# Side-chain swaps in a minibinder against lumazine synthase

The target was bacterial 6,7-dimethyl-8-ribityllumazine synthase.

Target sequence: MREIKGRMDASGKRFVVIVSRWNELVTSALLSGALDELARHGEPEVEVIHVPGAWEIPAAASAAIEKKPPSAILALGCILQGETPHAGNLAAEVGSALMRMQVEKHLPIAWGILTPDSVEQALDRAGLKHGNKGREAALAAIEMADLLGRL

Starting binder: SLLEDLRKATLETLKASNTGTPEEDTENIKILEQLIAIAKANVDSGDMYDLLEFLQLALEWVKKQQARKRAQ

This is the structural model for those sequences.
């Protein structure tokens, strides 16, 4: 029996972090947590791409993959429920596009996009109370980047 | 608990800064600096460490907003 596992080792790898600007305090906190976590696991090469909102994340991811595929991508954003009747559709469409890219390009794209009901709820998941979703996304990206390199 | 008290104070301070004047932001910056000092003195868990990191980011964000308001 052979088991294949990713290690939490980002050294020698390259990561692209795509972060949306909408709800800037929240997304800056997600970014900060993600970057700190990446640095703790081998100080990999990191490129940060800033986009206006979550809708633009798939376009930036697609362009980054075509230019020079990274070991993994982190998608960081915040989509407040209730600001628009389209919030749920936006999250689903972004998620569908990013999932398709992962499968088609054999490239991990870690999901760090919050879909909260309020700014307070978003801050709770961005370092205020219940950890930081950006750190969680970075951990998933590191493990998957390493895992896929072993397959 | 101290952790819950700091979380609540942080959130209330950020709410006050959301619509505040630059003068109100000066006071809110002082409050955040005090909360940071308390958190630093009491880093005994991963949760307090995470709050400290958040507080430092929140402080810089309020300073940035204050500067933007003054430039307008």
């Amino acid at each position: 029996m052979r088991e294949i596992k990713g290690r939490m080792d980002a050294s020698g790898k390259r990561f692209v972090v795509i972060v949306s600007r909408w709800n800037e305090l929240v997304t800056s906190a997600l970014l900060s947590g993600a970057l700190d976590e990446l640095a703790r696991h081998g100080e990999p090469e990191v490129e940060v791409i800033h986009v206006p909102g979550a809708w633009e994340i798939p376009a930036a991811a697609s362009a980054a993959i075509e230019k020079k595929p990274p070991s993994a991508i982190l998608a960081l954003g915040c989509i407040l429920q209730g600001e628009t009747p389209h919030a749920g559709n936006l999250a689903a469409e972004v998620g569908s596009a990013l999932m398709r890219m992962q499968v088609e390009k054999h490239l991990p794209i870690a999901w760090g996009i919050l879909t909260p009901d309020s700014v307070e709820q978003a801050l709770d998941r961005a370092g205020l109370k219940h950890g930081n979703k950006g750190r969680e996304a970075a951990l998933a990206a590191i493990e998957m980047a390493d895992l896929l390199g072993r397959l | 608990s101290l952790l819950e008290d700091l979380r609540k104070a942080t959130l209330e301070t950020l709410k006050a800064s959301n619509t505040g004047t630059p003068e109100e932001d000066t006071e809110n910056i002082k409050i955040l600096e005090q909360l940071i000092a308390i958190a630093k003195a009491n880093v005994d868990s991963g949760d307090m460490y995470d709050l400290l990191e958040f507080l430092q980011l929140a402080l810089e964000w309020v300073k940035k907003q204050q500067a933007r308001k003054r430039a307008q």

Nothing was measured in the laboratory; all structures and effects on binding were a model's predictions.

## G46Q

The first swap replaced G46, in binder helix 3, which had no lasting contact with the target. Predicted binding was essentially unchanged. The glutamine found no steady partner either, and binder R7 lost its hydrogen bond to the backbone of target K129. The starting design remained the template, the best design so far and the basis for the next mutant.

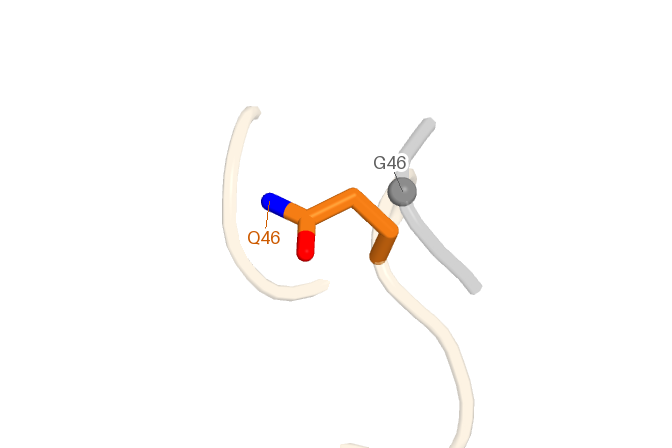
G46Q, with the old side chain gray and the new one orange; target residues, blue in close-ups, are too distant to appear here. Here and below, any dashes link polar atoms that lie close in one sampled model; the text follows the consensus of the predictions, so the two can differ.

## A58F

Binder A58, in helix 3, only grazed target L25. Phenylalanine was computed to be neutral and was not kept. Its ring rested against L25, while binder F54 gained contact with target L25 and lost target G127 and L128. The gains and losses may have cancelled.

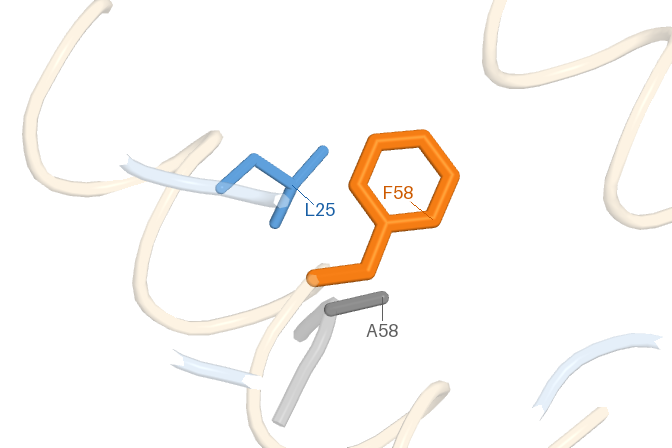
A58F beside target L25.

## F54V+L57K

In helix 3, binder F54 lay against target A29, L123, G127 and L128, and binder L57 against target S28 and A29. Swapping both was predicted to weaken binding greatly, and the template stood. The mutant could not be placed reliably on the target. Shrinking the ring and bringing a charge into a largely nonpolar patch could each have contributed.

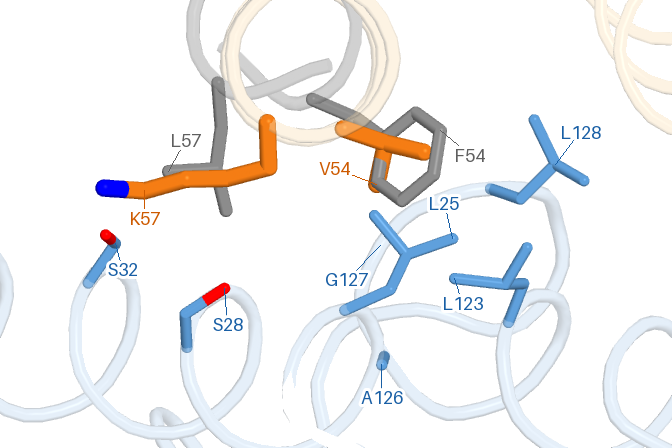
F54V+L57K with target residues including S28, L123, G127 and L128.

## Y49F

This swap removed the hydroxyl of binder Y49, a helix 3 residue that hydrogen-bonded to target R40. Expected affinity stayed level, so tyrosine was retained. Phenylalanine merely brushed R40, and binder L57 picked up target S32. The hydrogen bond apparently added little, perhaps because water competes for such partners.

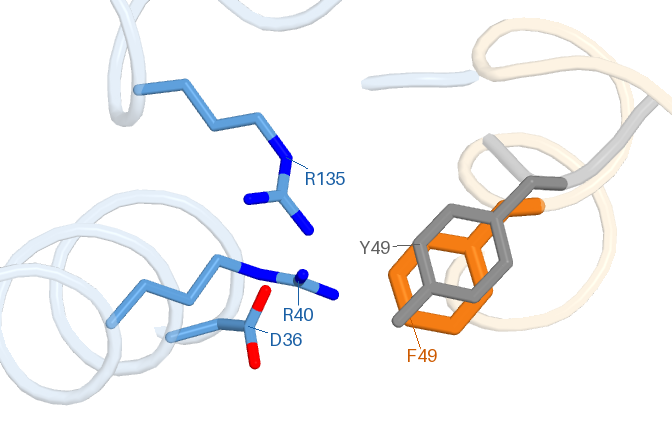
Y49F near target D36, R40 and R135.

## R7Q+K15R

In helix 1, binder R7 lay along target loop residues L128 and K129 and hydrogen-bonded to their backbone, while binder K15 formed a salt bridge with target E120. The pair of swaps was predicted to strengthen binding, and this mutant became the template. Q7 kept the bond to L128 and still touched K129, whereas R15 had no stable partner in this structure. These contacts did not explain the gain, and neither swap was tested alone.

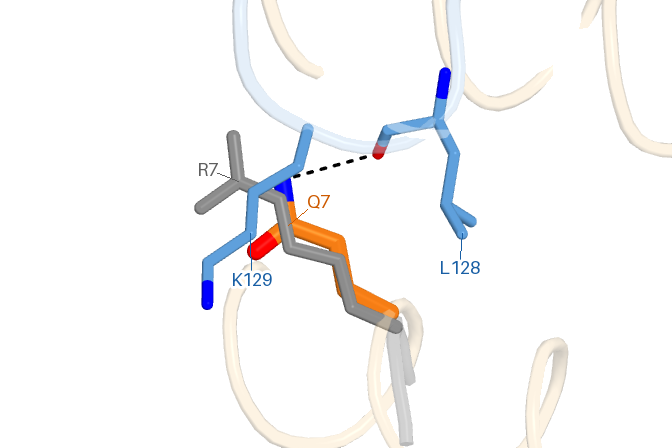
R7Q beside target L128 and K129.

## G46Q on the R7Q+K15R template

Binder G46, still without a steady target contact, was again swapped for glutamine. The modelled interface improved, and the swap joined the template. Q46 now hydrogen-bonded to target R40, while binder Y49 lost its bond to R40 and binder R68 its salt bridge with target E24. The new bond may have helped, but the earlier neutral result suggested that the swap's value depended on the surrounding sequence.

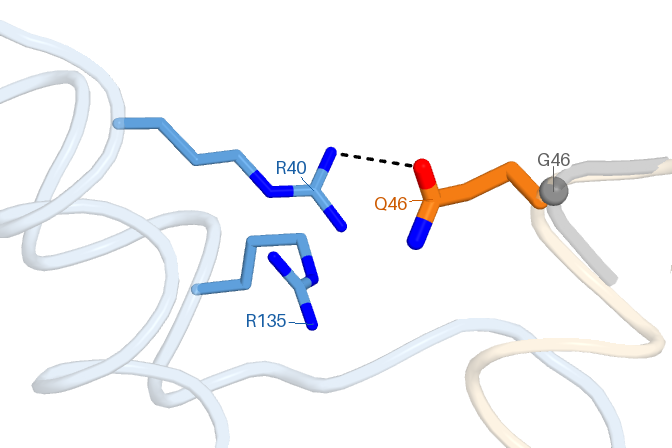
G46Q with target R40 and R135.

## L11P+R68M

Binder L11, in helix 1, sat against target E120 and L128, whereas binder R68, in helix 3, scarcely reached target E24. The double swap was computed to be highly unfavorable and was dropped. No dependable bound arrangement emerged. Proline lacks the backbone amide hydrogen that a helix needs, making it the likelier cause, although the swaps were not separated.

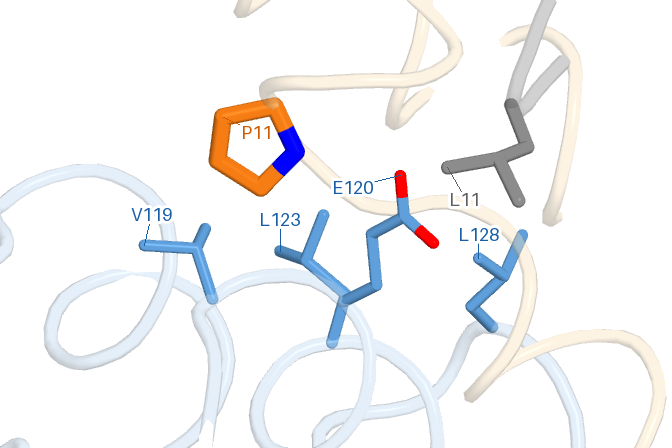
L11P, overlaid on the template's pose, with target V119, E120, L123 and L128.

## W61Y

Binder W61, in helix 3, leaned on target L25. Tyrosine left predicted binding about where it was, and the template was unchanged. The smaller ring touched target E24 as well as L25, and binder R68 regained its salt bridge with E24. Either aromatic side chain seemed able to cover this leucine.

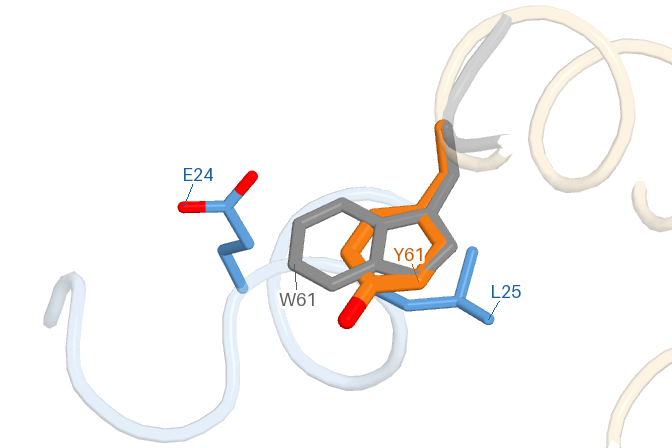
W61Y next to target E24 and L25.

## L11F

This mutant put an aromatic ring in place of binder L11, which contacted target E120 and L128. The swap was expected to reduce affinity sharply, so leucine stayed. F11 kept those neighbors and reached target L123, but binder R15 lost a salt bridge to E120 that it made in the current template, and binder F54 lost target L25. The bulkier side chain probably disturbed the fit around it.

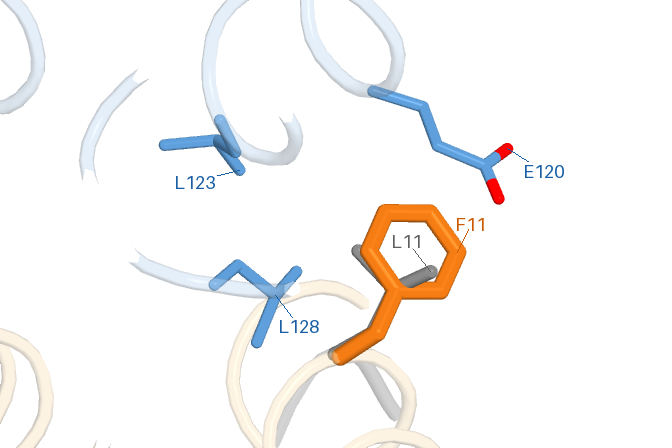
L11F among target E120, L123 and L128.

## Q46D+F54W

Binder Q46 hydrogen-bonded to target R40, and binder F54 nestled among target L25, A29, L123, G127 and L128. With both swapped, the modelled interface deteriorated severely, and the mutant was set aside. Its position on the target was too uncertain to assign contacts. Aspartate could in principle pair with R40, while tryptophan might crowd its site, but this mutant alone could not apportion the loss.

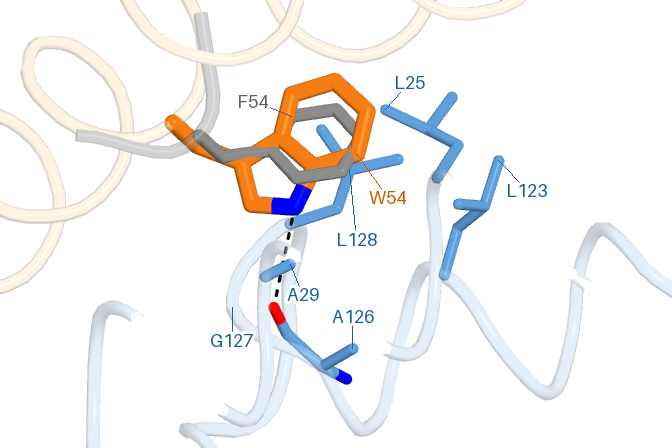
F54W from Q46D+F54W, with target L25, A29, L123 and A126 to L128.

## R68K

Binder R68, near the end of helix 3, had only a glancing contact with target E24. Lysine made no appreciable difference to expected affinity and was not adopted. It kept the positive charge but held no target residue steadily, suggesting that this position contributed little.

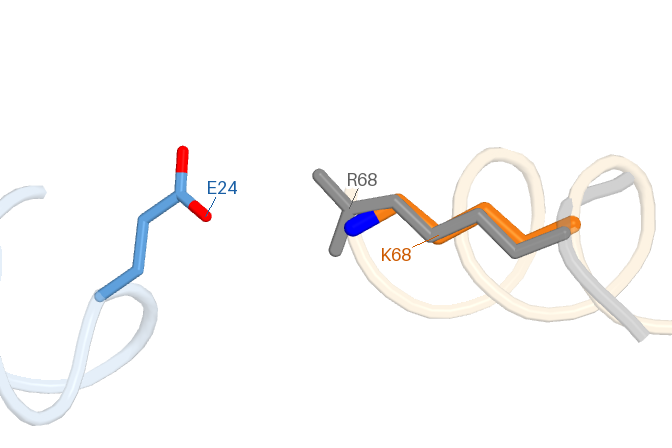
R68K near target E24.

## F54W

Here tryptophan alone replaced binder F54, which spanned target L25, A29, L123 and the loop at G127 and L128. A large weakening of binding was predicted, and the template kept phenylalanine. The model found no trustworthy placement. This swap was therefore damaging even without Q46D, probably because the larger ring system did not fit the site.

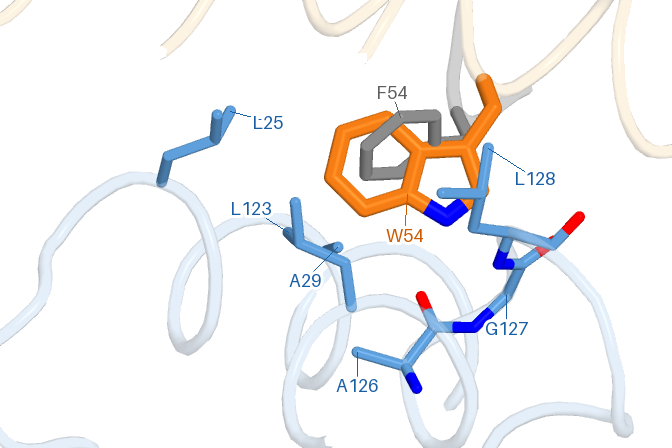
F54W with target L25, A29, L123 and A126 to L128.

## Y49N+L51Q

In the template's helix 3, Y49 touched and hydrogen-bonded to target D36, and binder L51 skimmed target G127 and L128. Together the swaps were computed to be strongly unfavorable, and neither was kept. The bound geometry was unresolved. Asparagine may have been too short to replace tyrosine, or glutamine too polar for a leucine site that might also support the binder's fold.

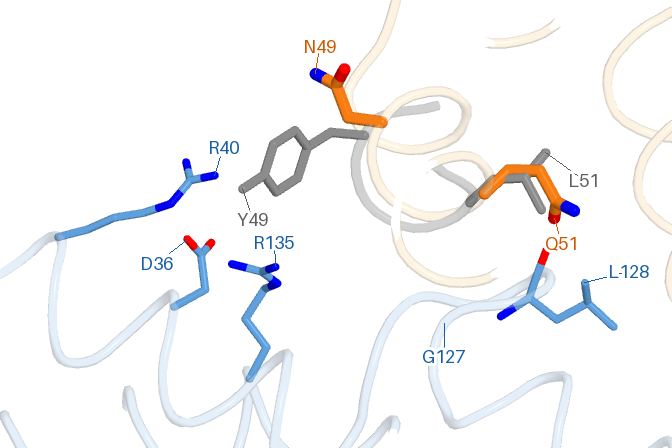
Y49N+L51Q with target D36, R40, G127, L128 and R135.

## F54R

Arginine replaced binder F54 amid target L25, A29, L123, G127 and L128. The swap was expected to reduce affinity drastically and was discarded. No reliable complex was obtained. Burying a charge among nonpolar groups is costly, and together with the other mutants at this position, the result suggested a site sensitive to both shape and polarity.

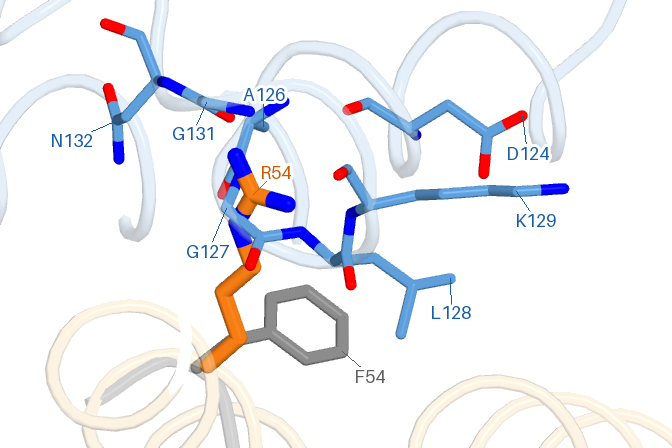
F54R, overlaid on the template's pose, with target residues including D124, G127, L128 and N132.

## L11V+L14W

In helix 1, binder L11 contacted target E120 and L128, and binder L14 contacted target L25. The modelled interface deteriorated with these swaps, leaving the template in place. V11 kept the same partners, but W14 met target V119 and L123 instead of L25. Either looser packing by valine or the redirected bulk of tryptophan could have been responsible.

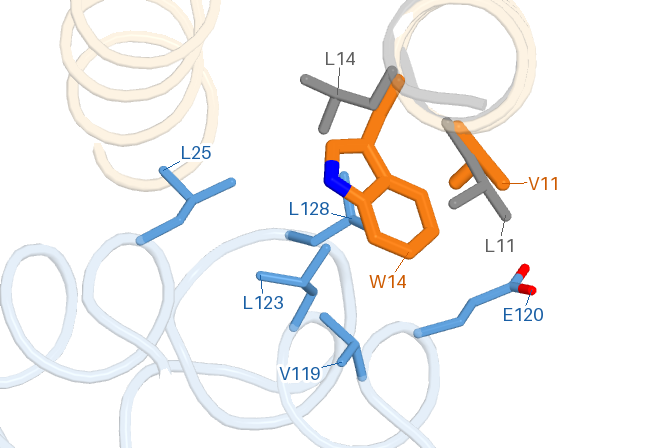
L11V+L14W with target L25, V119, E120, L123 and L128.

## L57V

Binder L57, in helix 3, rested on target A29 in the template. Valine was predicted to strengthen binding greatly and was carried forward. It touched both target S28 and A29. Elsewhere, binder Y49 settled against target R40, binder Q46 lost its bond to R40, and binder F54 lost target L25. A shorter nonpolar side chain plausibly let helix 3 sit more snugly against the small residues of the target helix.

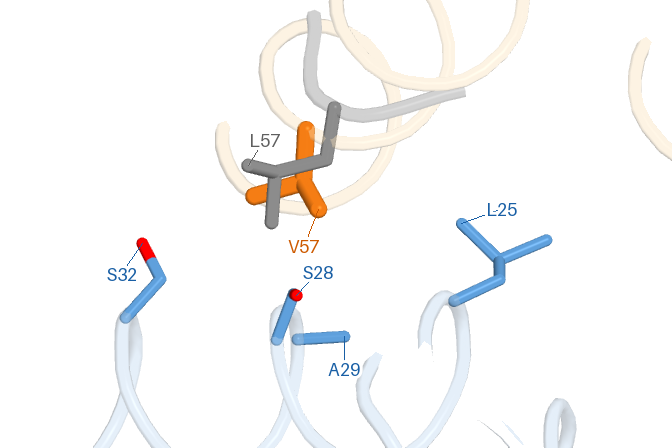
L57V facing target L25, S28, A29 and S32.

## The final template: R7Q+K15R+G46Q+L57V

This combination was the best of the series, with predicted binding far stronger than that of the starting design.

Final binder: SLLEDLQKATLETLRASNTGTPEEDTENIKILEQLIAIAKANVDSQDMYDLLEFLQVALEWVKKQQARKRAQ

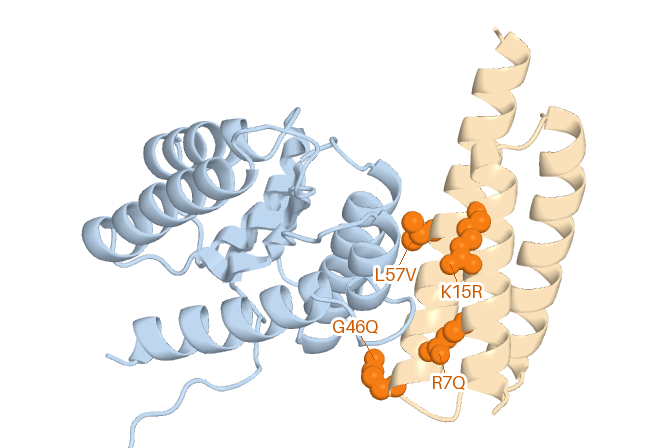
The final complex, with the target pale blue, the binder pale orange and the side chains that differ from the start as orange spheres.

## What this target wanted from a binder

The predictions favored a closely fitted nonpolar center. Binder F54 lay against target A29, L123, G127 and L128, and binder L11 against target E120 and L128; no mutant that replaced either held its ground. Compact valine suited binder position 57, opposite target S28 and A29. Binder L14 and an aromatic residue at 61 covered target L25, while binder T10 and L51 helped enclose target L128.

Polar contacts surrounded this center in the final model. Binder Q7 hydrogen-bonded to the backbone of target L128, and binder Y49 to target D36 and R40, although a ring without the hydroxyl had served about as well. Salt bridges joined binder R15 to target E120, binder D50 and E53 to target R135, and binder K64 to target E24. Glutamine at binder position 46 helped in one background, though its hydrogen bond did not persist, and positions 58 and 68 each tolerated a swap.

The predictions argued against tryptophan or arginine at binder position 54 and phenylalanine at 11. With less certainty, since these came only in pairs, they also disfavored F54V+L57K, L11P+R68M, Y49N+L51Q and L11V+L14W. Overall, they favored matching each side chain to the available space over adding bulk.